Changes to a nanobody designed against repressor protein CI

The target is the 26 kDa repressor protein (regulatory protein CI) from Gammaproteobacteria.

Target sequence: MSNEKREFSQRLRAAMRAIGMVERPSVLEREFNANFWGRSVSFQAVSRWMNGKSIPTQDKLQVLAALLRMEPHALRYGERAARRARIHERGLPAWLSTADRQDRAAVEAFMALPPAQRKLARELIISLAKSSRR

Starting nanobody, numbered sequentially rather than by an antibody scheme: DVQLVESGGGLVQAGGSLRLSCAASGFTVSNHITYWGRQAPGKGREWVSGINAIWGNKAYAKSVKGRFTISRDNAKNTLYLQMNNLKPEDTALYYCARRSVSGSGKDYWGQGTQVTVSS

Here is the predicted structure of the unmutated complex.
Amino acid sequence: MSNEKREFSQRLRAAMRAIGMVERPSVLEREFNANFWGRSVSFQAVSRWMNGKSIPTQDKLQVLAALLRMEPHALRYGERAARRARIHERGLPAWLSTADRQDRAAVEAFMALPPAQRKLARELIISLAKSSRR
Amino acid sequence: DVQLVESGGGLVQAGGSLRLSCAASGFTVSNHITYWGRQAPGKGREWVSGINAIWGNKAYAKSVKGRFTISRDNAKNTLYLQMNNLKPEDTALYYCARRSVSGSGKDYWGQGTQVTVSS
């Protein structure tokens, strides 16, 4: 079924609401680019994610999921699919090829954490970042 | 106007320590990826350490991990690099930078501060 993009945009918007982020592409663009070590994304790219026109690549999904306090598989596929996928061995996403070696090592360590520990790390990071922006 | 002004460089003996500062104006440091880079004589620019916006995640080049610590003071809008156990190969012009938030934008750079480590 070709409604996968629509369902993704619904989960994305719901995740933004859940953490109190304003549901505007400009807000998501700024928050994403402030945290994505790769090349910055455009307003149009983010708008397409939010409007069900495209799904970001795996490297961008990792950052979005962390920003939104979600597991990447839950954001991409929904919670049922994410539960079944938690056993999957991690592979390095292609987006790491554009980051320097040190950034790749840091991301690898984060992504290698067990899901529960990674969730805690995400929650702590987002909480600290929000409090430092006041 | 976006400005980044580095300070704290100087001459230090191997094994010593220095703390670099980067005073930022024209933007809020906690809203952007900010980072330190360096350029040694005869070499290209090398990324050293960065800190991202909301998460405050810190990342380090392999050559400096365990010796250097990046931090920021949001109240002073200032980025820091604490450099410990300095080695002669750390000799370089150190600069701070801010990542563009636009897909088509360019990073903003400071003028740099010289660090020279004698053996």

All structures and binding outcomes here are computed predictions, not laboratory measurements.

What does Ser30Asn/Gly50Gln, in the binder's CDR1 and CDR2 loops, do to the starting design? It is predicted to diminish binding and is dropped. Neither design can be placed reliably on the target, so contacts cannot explain the difference.

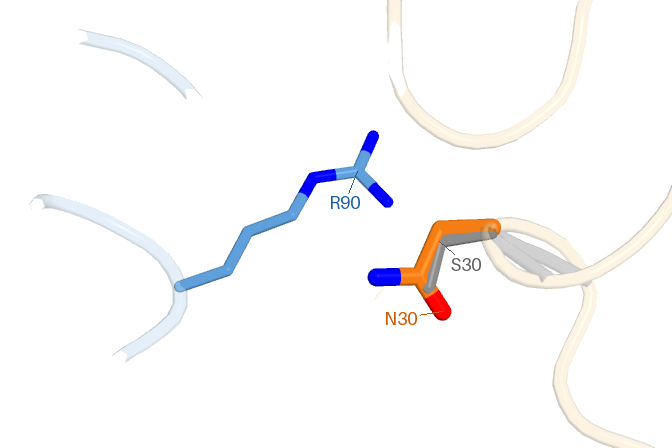
Ser30Asn near target Arg90, with the old binder overlaid on the new pose (old side chain gray, new orange, target blue). These views use one predicted model apiece and draw its polar contacts as dashes; some don't hold up in repeat predictions, and the text doesn't count them.

How does Trp55Asn in CDR2 fare? It scores below the starting design. A large aromatic side chain becomes a small amide, but with both poses uncertain, its surroundings are unknown.

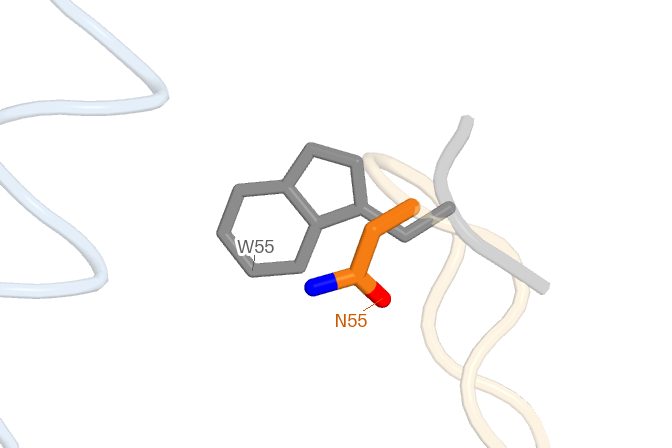
Trp55Asn, with the old binder overlaid on the new pose and no target residue close enough to draw.

What about Asn31Gln/Asn57Trp/Gly103Thr, with a change in each CDR? This variant underperforms the starting design in silico. Every change adds bulk, and no dependable pose emerges to show which matters.

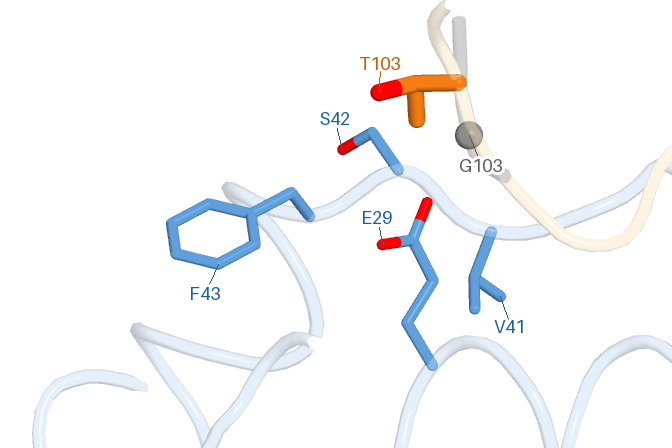
Gly103Thr, overlaid in the new pose, with target Glu29, Val41, Ser42 and Phe43.

What happens when CDR2 receives Ile51Tyr/Ala53Asn/Asn57Ile? The combination is predicted to be deleterious, so the starting design stays. Its placement is again too uncertain to suggest a cause.

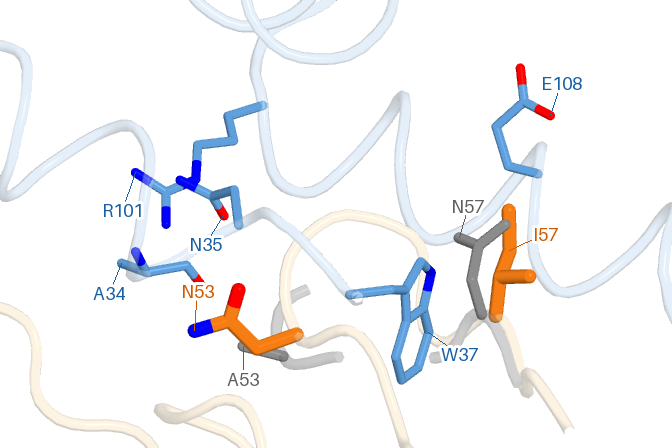
Ala53Asn/Asn57Ile, overlaid in the new pose, with target Ala34, Asn35, Trp37, Arg101 and Glu108.

How does Val101Thr in CDR3 fare? It is predicted to boost binding and gives the best design so far. The binder now adopts a well-defined pose, with Thr101 resting against target Arg30 and Ala34 and its backbone hydrogen bonding to target Asn33. Threonine keeps valine's branched shape but replaces a methyl with a hydroxyl, which may suit this largely polar helix.

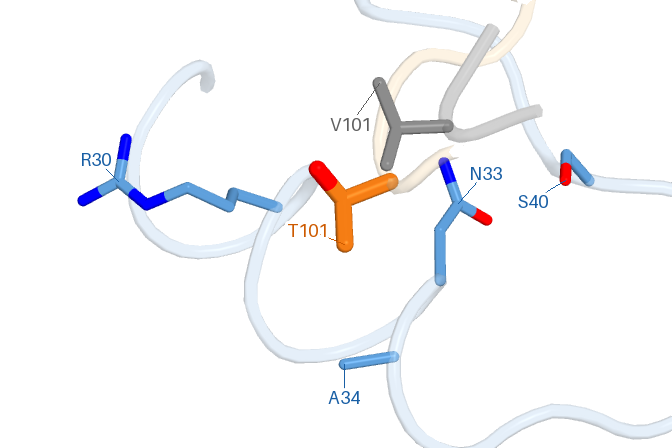
Val101Thr with target Arg30, Asn33, Ala34 and Ser40.

What does Asn52Val/Thr101Asp do to this new design? It is predicted to diminish binding sharply, and the pose becomes uncertain. Binder Asn52 in CDR2 lies against target Asn35 and Trp37 and hydrogen bonds to the Asn35 backbone, which a valine side chain cannot do. Aspartate adds charge where threonine meets target Ala34. Either change could be responsible.

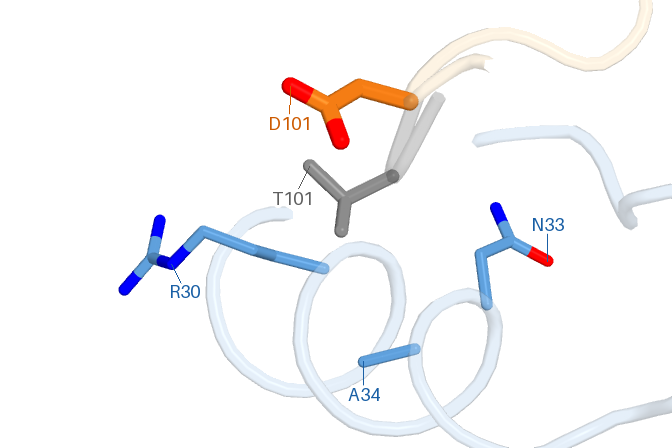
Thr101Asp, overlaid on the earlier pose, with target Arg30, Asn33 and Ala34.

And Asn52Leu alone? The variant is predicted to bind worse than the best design so far and has no reliable pose. Leucine is close to asparagine in size, so losing the hydrogen bond to the backbone of target Asn35 is a plausible cost in this sequence.

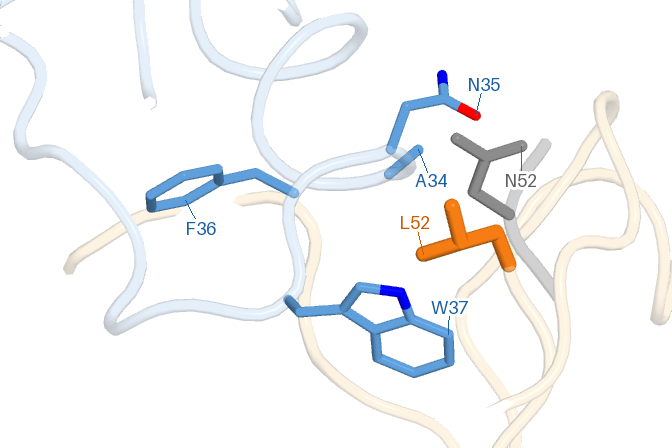
Asn52Leu with target Ala34, Asn35, Phe36 and Trp37.

What follows from Ala53Ile, one position along? It scores far below the best design so far and cannot be placed with confidence. Binder Ala53 nestles against target Ala34, while its backbone hydrogen bonds to the Ala34 backbone and to Asn35. Such a close approach probably leaves no room for a larger, branched side chain.

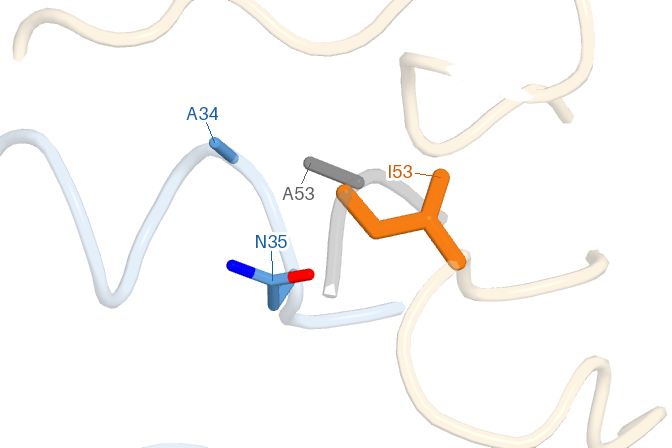
Ala53Ile with target Ala34 and Asn35.

How does His32Met/Asn52His/Ile54Ser/Arg99Tyr compare? It is predicted to be strongly deleterious, with no clear pose. In the best design so far, His32 only grazes target Ala34, but Ile54 contacts target Asn35 and Leu67, and Arg99 in CDR3 hydrogen bonds to target Ser40 and the backbone of Phe36, Trp37 and Gly38. Tyrosine is unlikely to reproduce that network, though Asn52 is also replaced and no single change can be blamed.

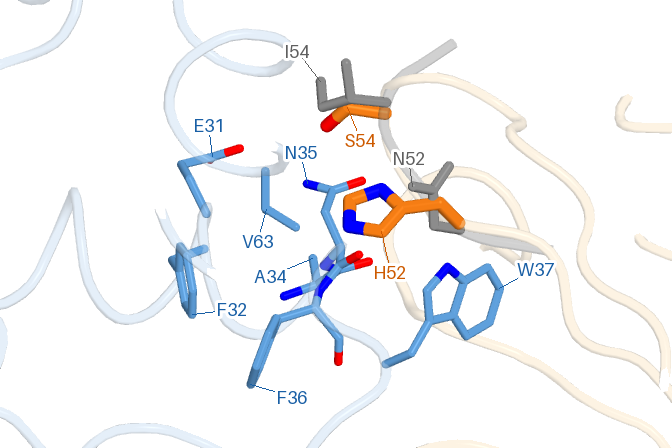
Asn52His/Ile54Ser, overlaid on the earlier pose, with target Glu31, Phe32, Ala34, Asn35, Phe36, Trp37 and Val63.

What is the effect of Asn31Arg/His32Tyr/Ile54Leu? The variant outperforms the best design so far in silico, and all three changes are kept. Binder positions 31 and 32 in CDR1 only brush target Ala34, before and after. Leu54 retains the hydrogen bond from its backbone to target Asn35 but here lacks isoleucine's packing against Asn35 and Leu67. These contacts do not explain the gain.

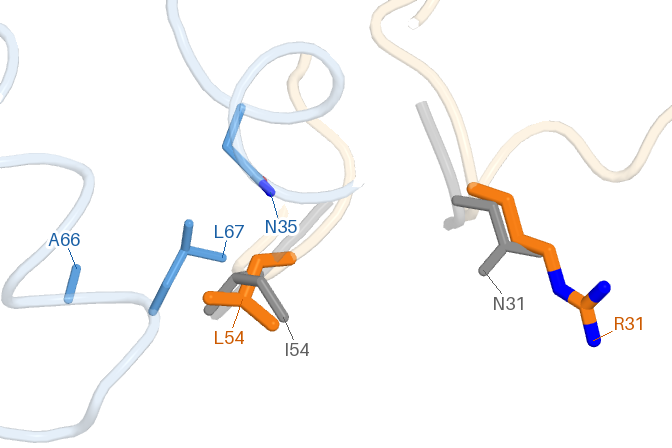
Asn31Arg/Ile54Leu with target Asn35, Ala66 and Leu67.

What comes of Ile33Leu/Arg99Lys? The pair is predicted to be beneficial and is carried forward. Binder Leu33 in CDR1 still meets target Ala34, Asn35 and Trp37, though no longer Phe36. Lys99 hydrogen bonds to the target backbone at Asn33, Phe36 and Gly38 and leans on Ser40. Its compact charged tip may fit among these carbonyls better than arginine's broad one, although the change is not tested alone. Elsewhere, the backbone of binder Ser100 gains a hydrogen bond to target Ser40, and binder Asn52 loses its bond to target Asn35.

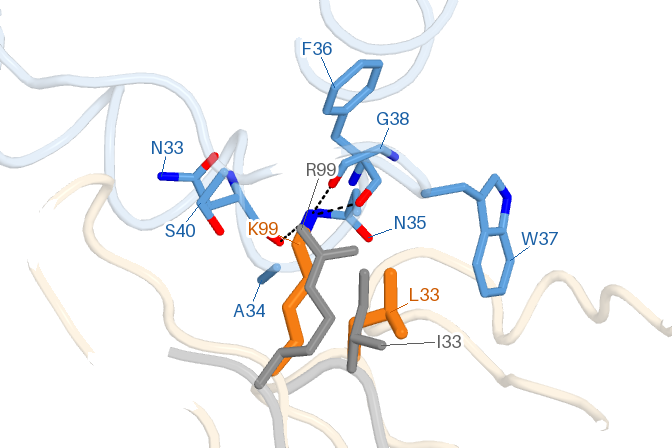
Ile33Leu/Arg99Lys with target Asn33, Ala34, Asn35, Phe36, Trp37, Gly38 and Ser40.

Where does Leu33Arg/Lys58Thr/Thr101Val land? It scores far below the best design so far. Binder Arg33 forms hydrogen bonds to the backbone of target Phe36 and Trp37, but Lys99 loses its bond to target Asn33, perhaps because both positive side chains crowd the same loop. Val101 lacks threonine's contact with target Ala34, and binder Trp47 and Leu54 lose packing against target Trp37 and Leu67, respectively. Position 58 hardly reaches Trp37 either way. New hydrogen bonds need not make up for what is disturbed around them.

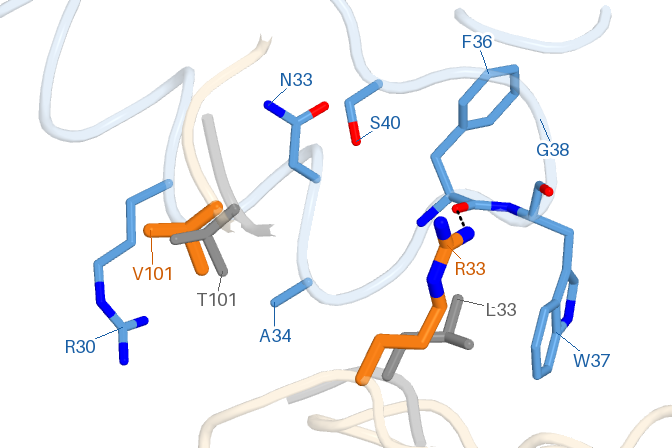
Leu33Arg/Thr101Val with target Arg30, Asn33, Ala34, Phe36, Trp37, Gly38 and Ser40.

What does Gly50Asp/Asn52Gln/Ser100Arg do? The variant is predicted to bind much worse, and its pose is unresolved. Beforehand, binder Gly50 skims target Trp37, Asn52 lies against Asn35 and Trp37, and Ser100 bonds through its backbone to Ser40. All the replacements are larger and two are charged, so together they may obstruct the approach to this target loop.

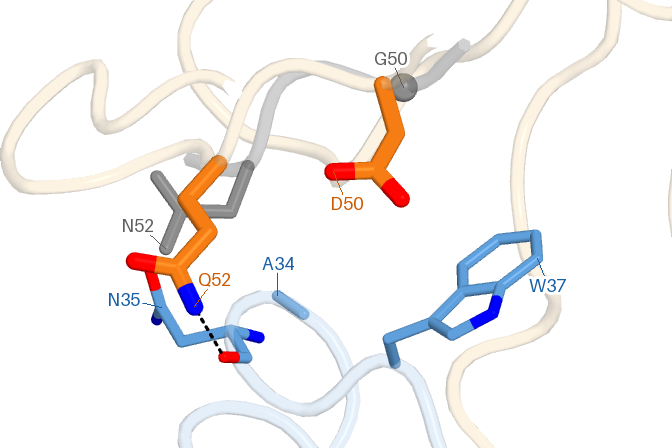
Gly50Asp/Asn52Gln with target Ala34, Asn35 and Trp37.

How about Trp55Phe/Thr101Asp? It underperforms the best design so far in silico. Binder Phe55 touches target Ala66 just as tryptophan does. Asp101 keeps the contact with target Arg30 and the backbone hydrogen bond to Asn33, but loses Ala34 and gains no salt bridge to the arginine. Valine also loses Ala34, hinting that threonine fits best here, though a cost from Phe55 cannot be excluded.

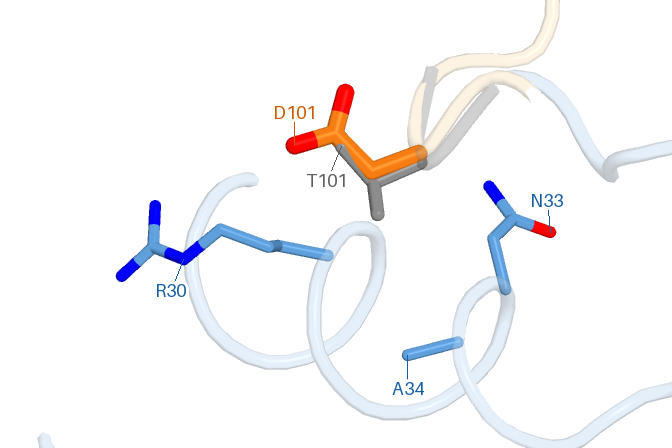
Thr101Asp with target Arg30, Asn33 and Ala34.

What results from Asn52Leu/Trp55Gly/Lys58Thr/Ser102Thr? The set is predicted to boost binding and gives the best design so far. Binder Leu52 meets target Asn35 and Trp37 as asparagine does, Gly55 gives up the contact with target Ala66, and Thr58 stays at the fringe of Trp37. Thr102 trades serine's hydrogen bond to target Glu29 for packing, and binder Leu33 loses touch with Asn35. Why the contrast with Asn52Leu alone? By now asparagine's hydrogen bond is already gone, so a nonpolar side chain beside Trp37 may cost less, but any of the other changes could account for the gain.

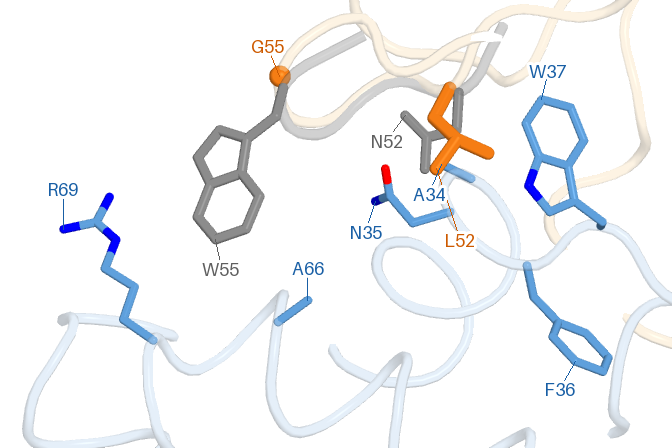
Asn52Leu/Trp55Gly with target Ala34, Asn35, Phe36, Trp37, Ala66 and Arg69.

What is the effect of Thr58Leu in CDR2? It is predicted to be roughly neutral, and threonine stays. Both side chains make only glancing contact with target Trp37, which probably explains the tolerance. Binder Leu54 meanwhile shifts its packing from target Leu67 to Asn35.

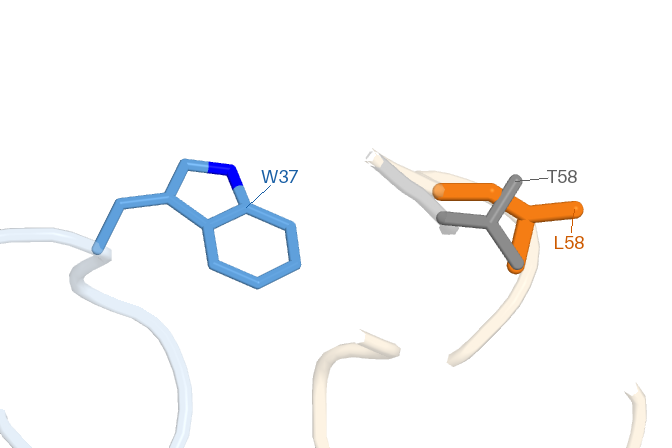
Thr58Leu with target Trp37.

How does Leu33Phe/Leu52Thr fare? The variant is predicted to bind worse and is set aside. Binder Phe33 adds target Phe36 to its contacts with Ala34 and Trp37, and Thr52 still meets Asn35 and Trp37, but the backbone of binder Arg31 loses a hydrogen bond to target Arg30. The bulkier ring may nudge CDR1, or the smaller threonine may cover Trp37 less well.

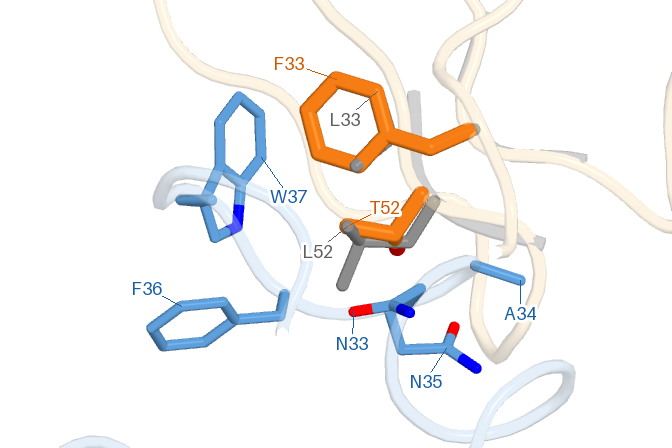
Leu33Phe/Leu52Thr with target Asn33, Ala34, Asn35, Phe36 and Trp37.

The best design overall carries Asn31Arg/His32Tyr/Ile33Leu/Asn52Leu/Ile54Leu/Trp55Gly/Lys58Thr/Arg99Lys/Val101Thr/Ser102Thr. It has a confidently modelled interface and is predicted to bind far better than the starting design.

Final sequence: DVQLVESGGGLVQAGGSLRLSCAASGFTVSRYLTYWGRQAPGKGREWVSGILALGGNTAYAKSVKGRFTISRDNAKNTLYLQMNNLKPEDTALYYCARKSTTGSGKDYWGQGTQVTVSS

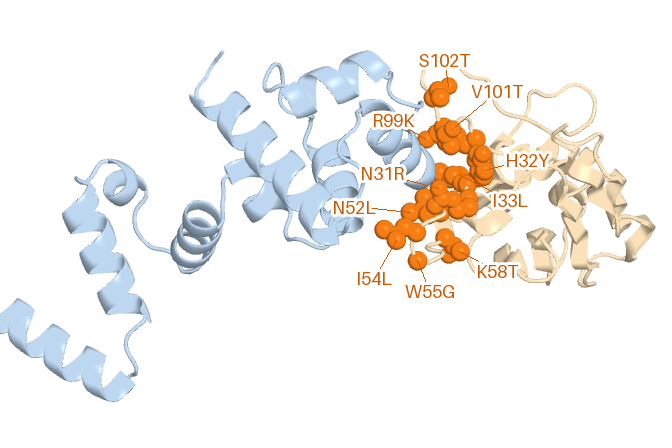
The final complex, with the target pale blue, the binder pale orange and side chains that differ from the start as orange spheres.

The predictions favor a binder that grips the target's helix from Glu29 to Asn35 and the loop that follows. In CDR3, they favor threonine at 101, the only change predicted to help in isolation, and lysine at 99 to donate hydrogen bonds to the target backbone. Binder Thr102 lies against target Glu29, while the backbone of Ser100 bonds to target Ser40 and that of Gly103 to Glu29 and Val41.

Around target Trp37, the favored binder side chains are nonpolar: Leu33, Leu52, Ala59 and framework Trp47. Position 53 is best kept small, probably so that its backbone and that of Leu54 can reach target Ala34 and Asn35. Binder Arg31 forms a salt bridge with target Glu31 in the final model, though it also sits near the like charge of Arg30. Position 58 accepts threonine or leucine, and position 55 need not be aromatic.

The clearest thing to avoid is bulk at 53. Valine at 101 is also disfavored, as are, on evidence from combined changes only, aspartate at 101, arginine or phenylalanine at 33, tyrosine at 99, and larger charged residues at 50 and 100. Leucine at 52 is predicted to hurt in an early design yet belongs to the best one, so that position is best judged together with its neighbors.